The binder covers a patch of human PHLDB1 (pleckstrin homology-like domain family B member 1) where a β-strand runs beside a helix near the end of the chain. This surface mixes hydrophobic side chains with charged ones and is bordered by loops.

Target sequence: SKVCRGYLVKMGGKIKSWKKRWFVFDRLKRTLSYYVDKHETKLKGVIYFQAIEEVYYDHLRSAAKKRFFRFTMVTESPNPALTFCVKTHDRLYYMVAPSAEAMRIWMDVIVTGAE

The starting binder, a 127-residue nanobody: EVQLVESGGGLVQPGGSLRLSCAASGFTFDDYYMSWVRQAPGKGLEWIGRIYSGGSTSYNPSLKSLVTISRDNSKNTLYLQMNSLRAEDTATYYCARDLYFKRTDSSGKTTYYMDVWGQGTTVTVSS

This is the structural model for those sequences.
Amino acid sequence: SKVCRGYLVKMGGKIKSWKKRWFVFDRLKRTLSYYVDKHETKLKGVIYFQAIEEVYYDHLRSAAKKRFFRFTMVTESPNPALTFCVKTHDRLYYMVAPSAEAMRIWMDVIVTGAE
Amino acid sequence: EVQLVESGGGLVQPGGSLRLSCAASGFTFDDYYMSWVRQAPGKGLEWIGRIYSGGSTSYNPSLKSLVTISRDNSKNTLYLQMNSLRAEDTATYYCARDLYFKRTDSSGKTTYYMDVWGQGTTVTVSS
């Protein structure tokens, strides 16, 4: 698919709280943008495909972190089983999908876009 | 015990087609990306492609026209369909559990992270 749209809950950058954002994946523009809501009138941020370093399931990486006690989560995810992460060179984004299927779809489009 | 078991290899004539299977057990298959990798005799490993949990695929550009990867999450099975096979496609084919995507570094080299591998199934393309 060339475009994928939907709501995800993400950890905020400046204020560390979980915020609902409307995400737009655009393969032609090579961007993952997010807006205040589905009307797409107020852009809150852009993730360029070339900046994406990793995409992974949080619960699999979180279990490894706990075992070694080298990392501390800033704020716990409201639903760790539905949380996936996108790491760029300057930021780690935590995103919570509304369902397991939505999580898989979003991870699939982002990973294929960032390749 | 986490296991991946490939099957479906064998002898095939040039121009023929073959479908390989990979049966997964011991883990939640739906949660993982899966890859196919092959190794021709006397050569290094060559990544074929990856399939994500939702069914999207990414392929080695040099093999993209020859292969199709699919999965059936209800059967914990990964598939590799190969068409228009040539002698150079003779190899041992492995399925592998793929932990996550890693981008190509500044020198153009791509790093793959695969923690569980099958024993492989051999495909021979010969008249």
């Amino acid at each position: 698919s060339k475009v994928c749209r939907g709501y995800l809950v993400k950890m905020g950058g400046k204020i560390k709280s979980w915020k609902k954002r409307w995400f737009v994946f655009d393969r032609l523009k090579r961007t993952l943008s997010y807006y205040v809501d589905k009307h797409e009138t107020k852009l809150k941020g852009v993730i360029y495909f070339q900046a994406i370093e990793e995409v992974y399931y949080d619960h699999l990486r979180s279990a490894a972190k706990k075992r070694f006690f080298r990392f501390t989560m800033v704020t716990e995810s409201p639903n760790p089983a539905l949380t996936f992460c996108v790491k760029t060179h300057d930021r780690l984004y935590y995103m919570v999908a509304p369902s397991a299927e939505a999580m898989r779809i979003w991870m699939d489009v982002i990973v294929t876009g960032a390749e | 015990e986490v296991q991946l078991v490939e099957s479906g290899g064998g002898l095939v004539q040039p121009g023929g087609s073959l479908r390989l299977s990979c049966a997964a057990s011991g883990f939640t298959f739906d949660d993982y990306y899966m890859s196919w990798v092959r190794q021709a005799p006397g050569k290094g490993l060559e990544w074929i492609g990856r399939i994500y949990s939702g069914g999207s695929t990414s392929y080695n550009p040099s093999l993209k026209s020859l292969v199709t990867i699919s999965r059936d999450n209800s059967k914990n099975t990964l598939y590799l369909q190969m068409n228009s096979l040539r002698a150079e496609d003779t190899a041992t084919y492995y399925c592998a559990r793929d932990l996550y995507f890693k981008r190509t570094d500044s020198s153009g080299k791509t790093t793959y992270y695969m923690d569980v591998w099958g024993q492989g199934t051999t495909v021979t393309v010969s008249s």

The target's strand spans Glu53 to Tyr57, and the helix runs roughly from Ala100 to Ala114. Numbering is sequential along each chain and follows no antibody scheme. Nothing here has been assayed: all structures and effects on binding are a model's predictions.

Each mutant is made from the running best and compared with it. At first that is the starting nanobody, which the model cannot place reliably on the target.

## Mutant 1

Does D98E+Y100V compromise binding relative to the running best? No, it is predicted to match it. In the binder's CDR3 loop, an acid lengthens and an aromatic ring gives way to a small branched side chain. Neither design has a dependable pose, and the mutations are dropped.

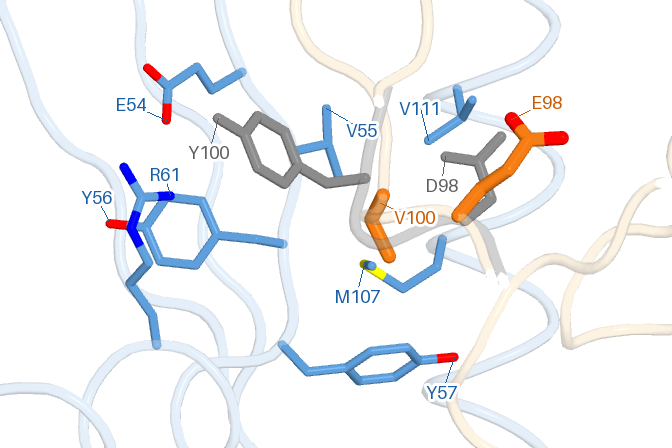
Y100V and D98E near target Glu54, Tyr56, Tyr57 and Val111, with old side chains gray, new ones orange and target residues blue. Throughout, dashed lines are the polar contacts of just the one model drawn; the description keeps to bonds found in a majority of the models.

## Mutant 2

What verdict would you give D98E+F101L for binding the target? Neutral; predicted binding stays equally poor. Pairing the longer acid with leucine in place of binder Phe101 still yields no trustworthy contacts, so the starting design stays.

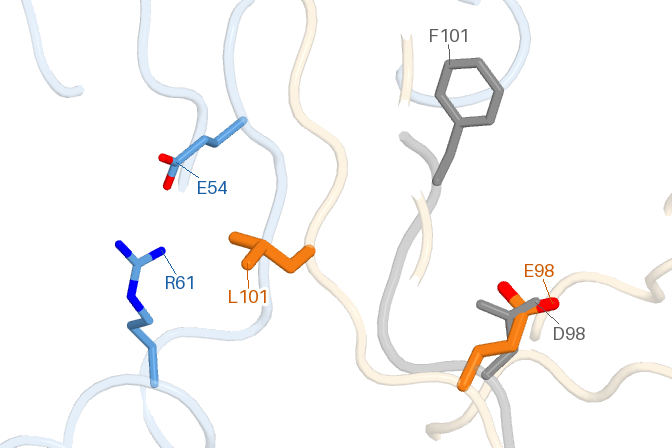
F101L and D98E near target Glu54 and Arg61, with the old binder laid onto the new pose.

## Mutant 3

Does D98G sacrifice binding strength? No, modelled strength stays at the same poor level. Glycine removes a charge from CDR3 and allows more backbone freedom, but the placement remains uncertain. Despite the tie, this mutant becomes the running best.

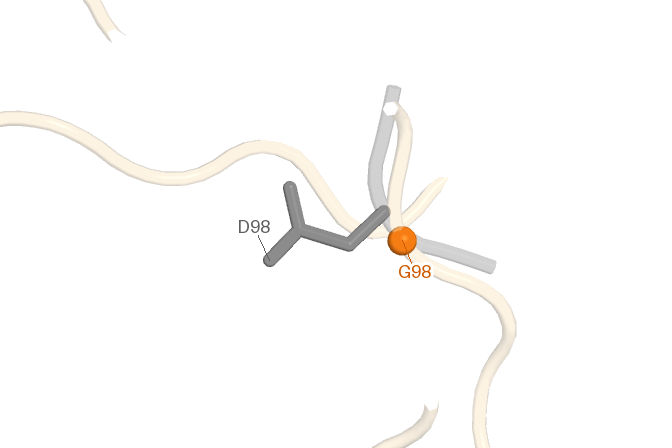
D98G, with no target residue close enough to draw.

## Mutant 4

If D30E+G98E were made, would binding suffer? No, it is expected to hold steady, though still poor. Lengthening an acid in CDR1 and restoring one to CDR3 leaves the pose unresolved, and neither mutation is kept.

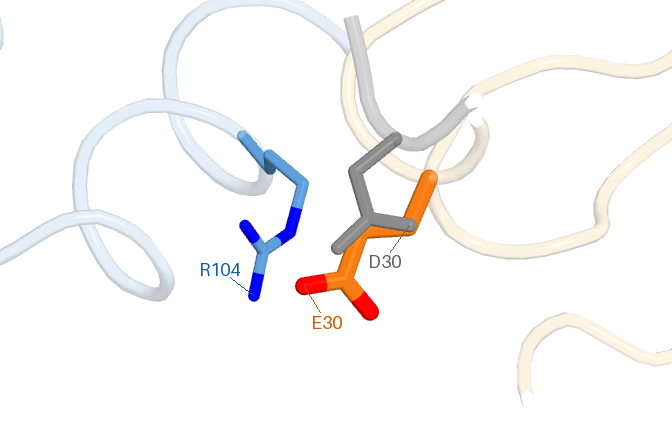
D30E beside target Arg104.

## Mutant 5

If G98E+L99V were the only difference from the running best, would binding remain the same? Yes, it is predicted to be just as poor. CDR3 gains a charge and a shorter hydrophobic side chain without finding a reliable position. The pair is set aside.

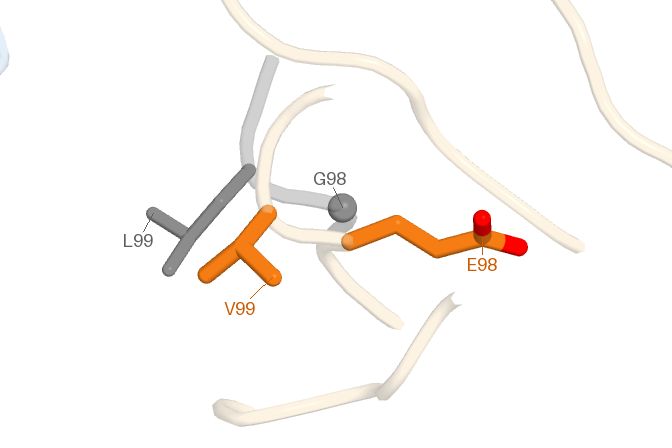
L99V and G98E, with no target residue within drawing range.

## Mutant 6

Does binding rise after S56R+G98E? No, computed binding stays flat. With a positive charge added to CDR2 and a negative one to CDR3, there is still no credible interface to interpret. The D98G design remains the running best.

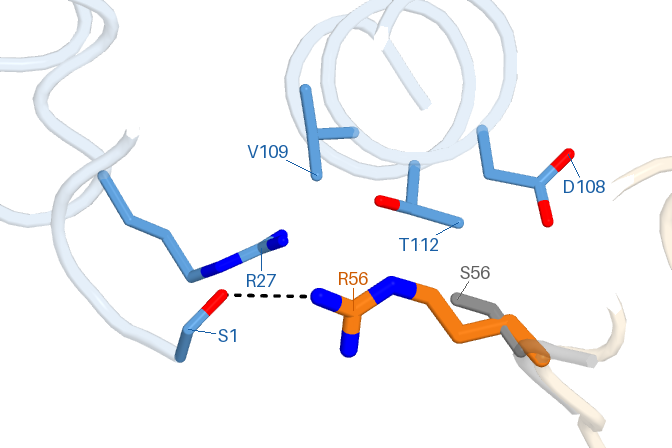
S56R near target Asp108, Val109 and Thr112.

## Mutant 7

Does Y33W+L99I+Y100K+K102T+D105P compromise binding? No, it brings a large predicted improvement and becomes the running best.

The nanobody now has a defined pose. Its Trp33 rests against Met107 and Val111 on the target helix, and its Ile99 meets target Leu60. Along the strand, binder Lys100 lies against target Glu54 and Tyr56, binder Pro105 meets target Glu53, and binder Thr102 grazes both glutamates. A broad indole ring suits the hydrophobic helix face and lysine suits the acidic strand, but with five simultaneous mutations, none can take the credit alone.

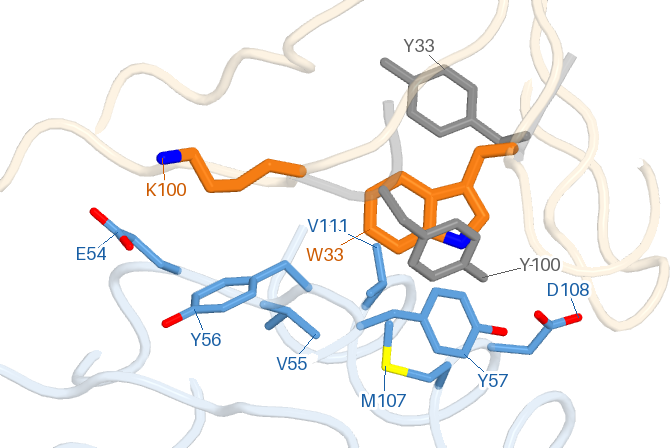
Y100K and Y33W with target Glu54, Tyr56, Met107 and Val111.

## Mutant 8

What is your verdict on G98D+T104N+S107T? Neutral; predicted binding is about level, and the mutant is not kept. Binder Asp98 only brushes target Tyr57, while binder positions 104 and 107 make no lasting contact before or after. Elsewhere, gains such as a backbone hydrogen bond from binder Ile99 to target Tyr57 may offset the packing that CDR3 loses at target Val111 and Glu115.

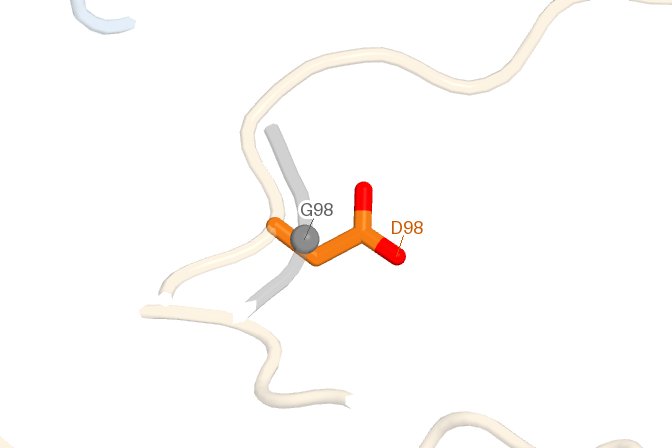
G98D, with no target residue near enough to show.

## Mutant 9

Does G54K+F101L+T102K+R103N sacrifice binding strength? Yes, predicted strength falls sharply, and the mutant is discarded.

The pose becomes uncertain. In the running best, binder Phe101 nestles among target Val55, Val111, Ala114 and Glu115. The backbones of binder Phe101 and Arg103 pair with target Val55 and Glu53, and binder Gly54 makes a backbone hydrogen bond to target Asp108. Smaller side chains at 101 and 103 may undermine the strand pairing, though the new lysines could also contribute.

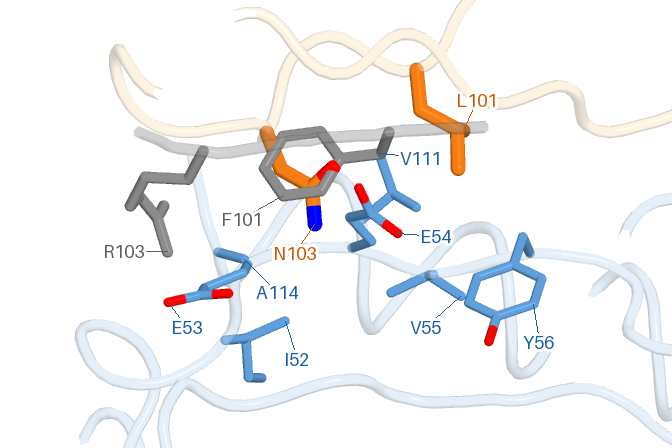
F101L and R103N with target Glu53, Val55, Val111 and Ala114.

## Mutant 10

If Y52R+S53K+S56K+T110K+Y112W were made, would binding suffer? Yes, severely in the model, so the running best stands.

Previously, binder Tyr52 lay against target Asp108 and Thr112, with binder Ser56 skimming the latter. Binder Ser53, Thr110 and Tyr112 met target Arg104, Glu115 and Val111, respectively. Now no reliable pose survives. Four added positive charges and a larger ring may crowd the helix, and target Arg104 could repel a lysine at binder position 53.

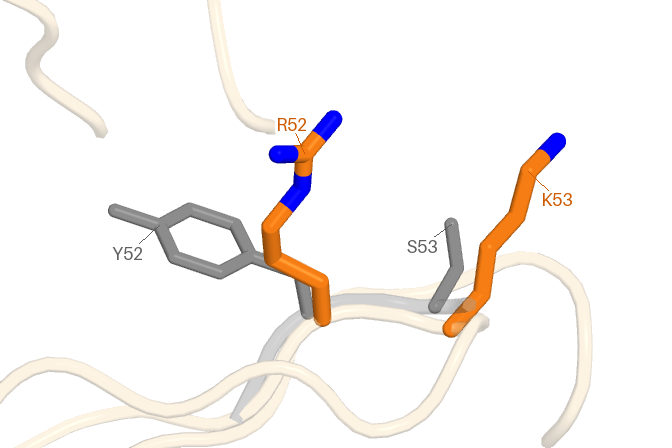
Y52R and S53K, with the old binder laid onto the new pose and no target residue close enough to draw.

## Mutant 11

With D31Y+G98D+T102V+T104N+S107T as the only difference, would binding remain the same? No, it is predicted to increase, and all five mutations are carried forward.

Binder position 31 trades a salt bridge with target Arg104 for packing against target Leu82 and Ala100 and a backbone hydrogen bond to target Tyr57. Binder Val102 settles against target Glu54, and binder Trp33 gains contacts with Tyr57. The other three mutations were neutral together in mutant 8, which points to D31Y, T102V or both, perhaps through added nonpolar contact.

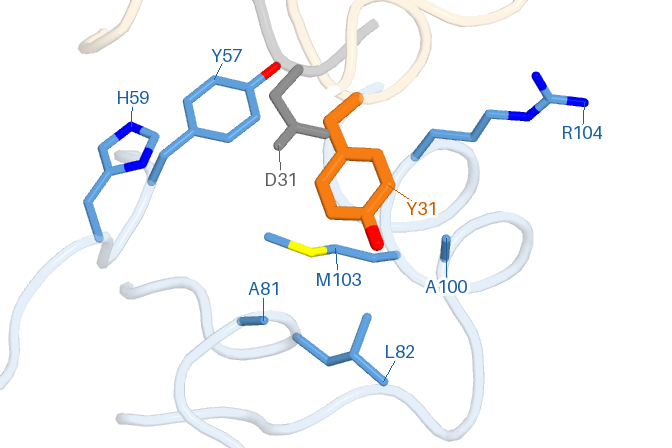
D31Y among target Tyr57, Leu82, Ala100 and Arg104.

## Mutant 12

Does binding rise after Y31M+Y32S+W33V? No, computed binding falls steeply, and the mutant is rejected.

Three CDR1 rings disappear, along with any dependable pose. Besides the contacts of its Tyr31, the binder had Tyr32 against target Tyr57 and His59, and Trp33 reaching from target Val55 and Tyr57 to Met107 and Val111. Serine and valine are probably too small to fill this space, although the three effects cannot be separated.

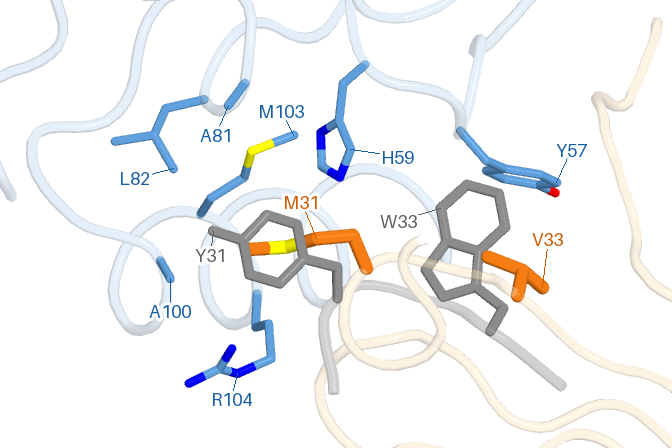
Y31M and W33V with target Tyr57, His59, Leu82 and Met103.

## Mutant 13

Does Y31L+S58N+V102I compromise binding? No, the prediction improves greatly, making this the running best.

Binder Leu31 keeps the backbone bond to target Tyr57 and now leans on target Met103, a plausible partner for an aliphatic side chain. Binder Asn58 makes a faint new contact with target Glu115, and binder Ile102 only skims target Glu53 and Glu54. Binder Asp30 and Pro105 regain packing with target Arg104 and Glu53, respectively. Leucine may fit better than tyrosine, but these modest shifts do not fully explain so large a gain.

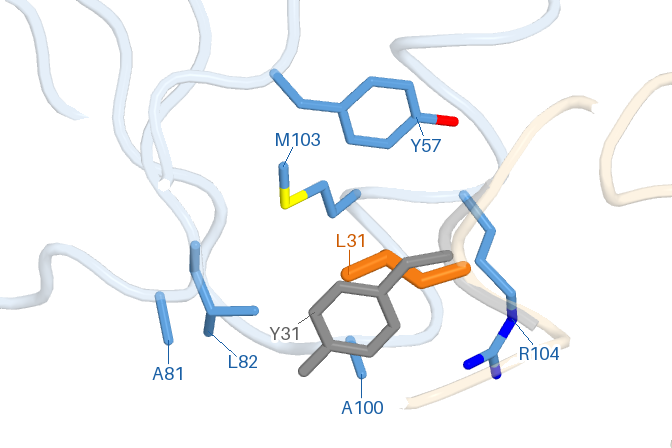
Y31L near target Tyr57, Leu82, Ala100 and Met103.

## Mutant 14

How would you judge S53T+R103K for binding? Neutral; modelled binding hardly moves, and the running best is unchanged.

Binder Thr53 adds hydrogen bonds to target Asp108 and the backbone of target Arg104. Binder Lys103 keeps arginine's bonds to the target backbone at Ile52, Glu53 and Ala114, and adds one at Phe49. These gains may be cancelled as binder Tyr52 loses packing with Asp108 and binder Lys100 approaches the like-charged target Arg67.

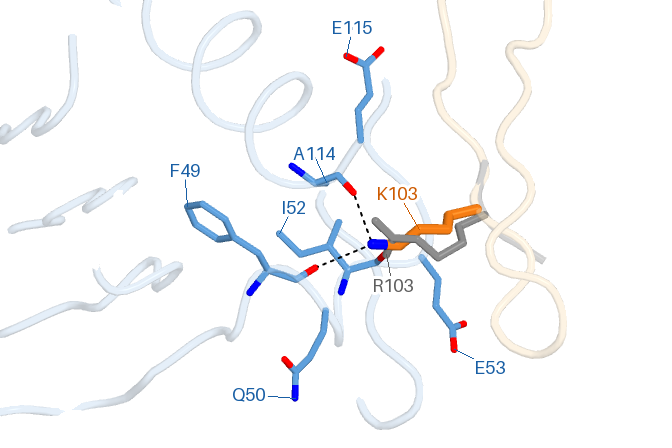
R103K with target Phe49, Ile52, Glu53 and Ala114.

## Mutant 15

Does S53T+G54R+R103K sacrifice binding strength? No, predicted strength improves slightly, and this becomes the running best.

Binder Thr53 and Lys103 behave as in mutant 14, so the difference is G54R. Where glycine offered only a backbone bond to target Asp108, arginine adds a salt bridge to that acid and lies against target Ile105. A long side chain with a charged tip can serve both neighbours, which probably explains the small gain.

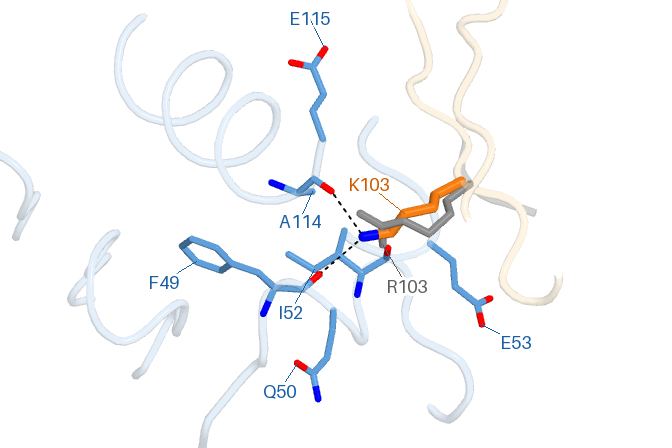
R103K beside target Phe49, Gln50, Ile52 and Ala114.

## Mutant 16

If R54S+K103R were made, would binding suffer? Yes, it is expected to slip slightly, so the pair is dropped. Binder Ser54 retains the backbone bond to target Asp108 but loses the salt bridge and the contact with target Ile105. Binder Arg103 gives up the bond to target Phe49. Given the previous two mutants, losing binder Arg54 is the likelier cause.

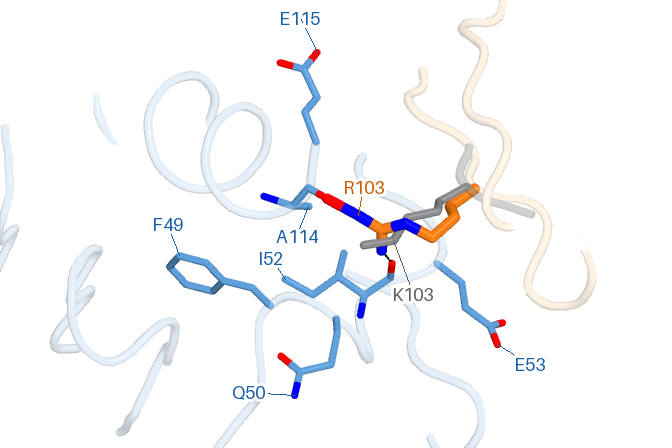
K103R with target Phe49, Ile52, Glu53 and Ala114.

## Mutant 17

If W33Y were the only difference, would binding remain the same? No, it is predicted to decrease greatly, and tryptophan stays.

Binder Tyr33 still touches target Val111 and hydrogen-bonds to the helix. However, it loses packing with target Val55, Tyr57 and Met107, as well as the backbone bond to Tyr57. Binder Tyr52 also loses its packing along the helix. This single mutation suggests that the larger indole is needed to span strand and helix, and that extra polar bonds cannot replace it.

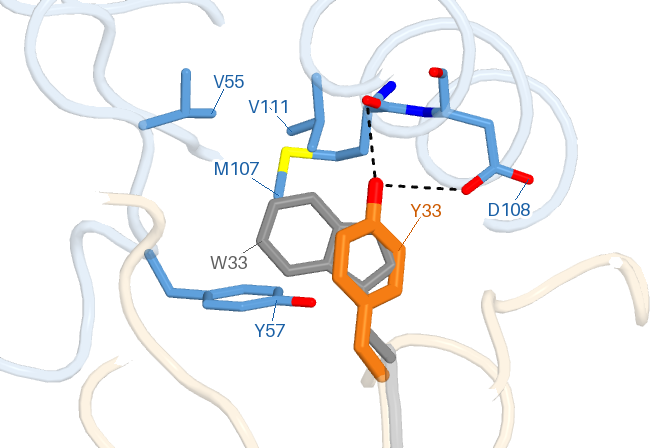
W33Y among target Val55, Tyr57, Met107, Asp108 and Val111.

## Mutant 18

Does binding rise after F101T? No, computed binding falls, and phenylalanine is retained. Binder Thr101 preserves the backbone pairing with target Val55 and still touches target Val111, but the ring's packing against target Glu54, Val55, Ala114 and Glu115 is gone. The small polar side chain apparently leaves the space between strand and helix underfilled.

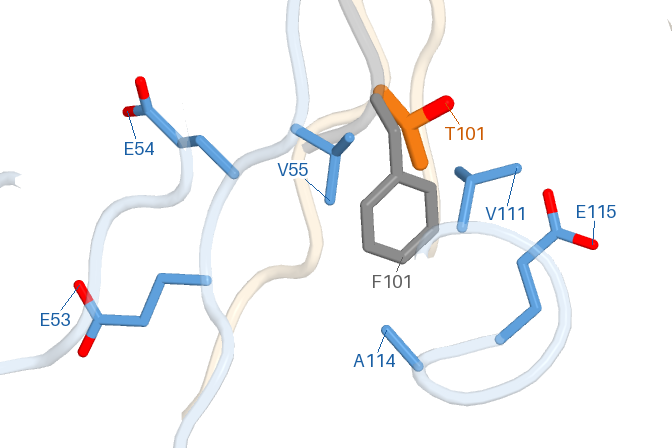
F101T with target Glu54, Val55, Val111, Ala114 and Glu115.

## What the target asks of a binder

The best design overall is mutant 15, which has a confidently modelled interface and is predicted to bind far better than the start.

Its sequence: EVQLVESGGGLVQPGGSLRLSCAASGFTFDLYWMSWVRQAPGKGLEWIGRIYTRGSTNYNPSLKSLVTISRDNSKNTLYLQMNSLRAEDTATYYCARDIKFIKNPSTGKTTYYMDVWGQGTTVTVSS

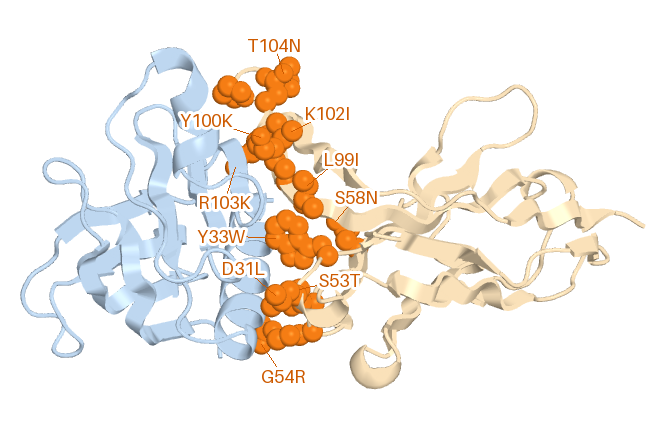
The whole final complex, with the target pale blue, the binder pale orange and side chains that differ from the start as orange spheres.

Above all, the predictions favor large aromatic side chains between the target's strand and helix. Single mutations support tryptophan at binder position 33 most strongly, followed by phenylalanine at 101. Around them, binder residues 99, 101 and 103 pair backbone to backbone with target Tyr57, Val55 and Glu53.

The other preferences rest on combined mutations and modelled contacts. In CDR1, these favor leucine at 31, against target Ala100 and Met103, and tyrosine at 32, against target Tyr57 and His59. Complementary charges surround this core: binder Asp30, Arg50, Arg54 and Lys100 pair with target Arg104, Glu115, Asp108 and Glu54, respectively, with Arg54 bringing a slight predicted benefit. Binder Tyr52 and Tyr112 cover target Val111 and hydrogen-bond to Glu115, while either lysine or arginine appears to serve at binder position 103.

The predictions argue against shrinking the aromatic anchors or loading the helix-facing positions with several long, positive side chains at once. They also caution against trading close packing for extra hydrogen bonds.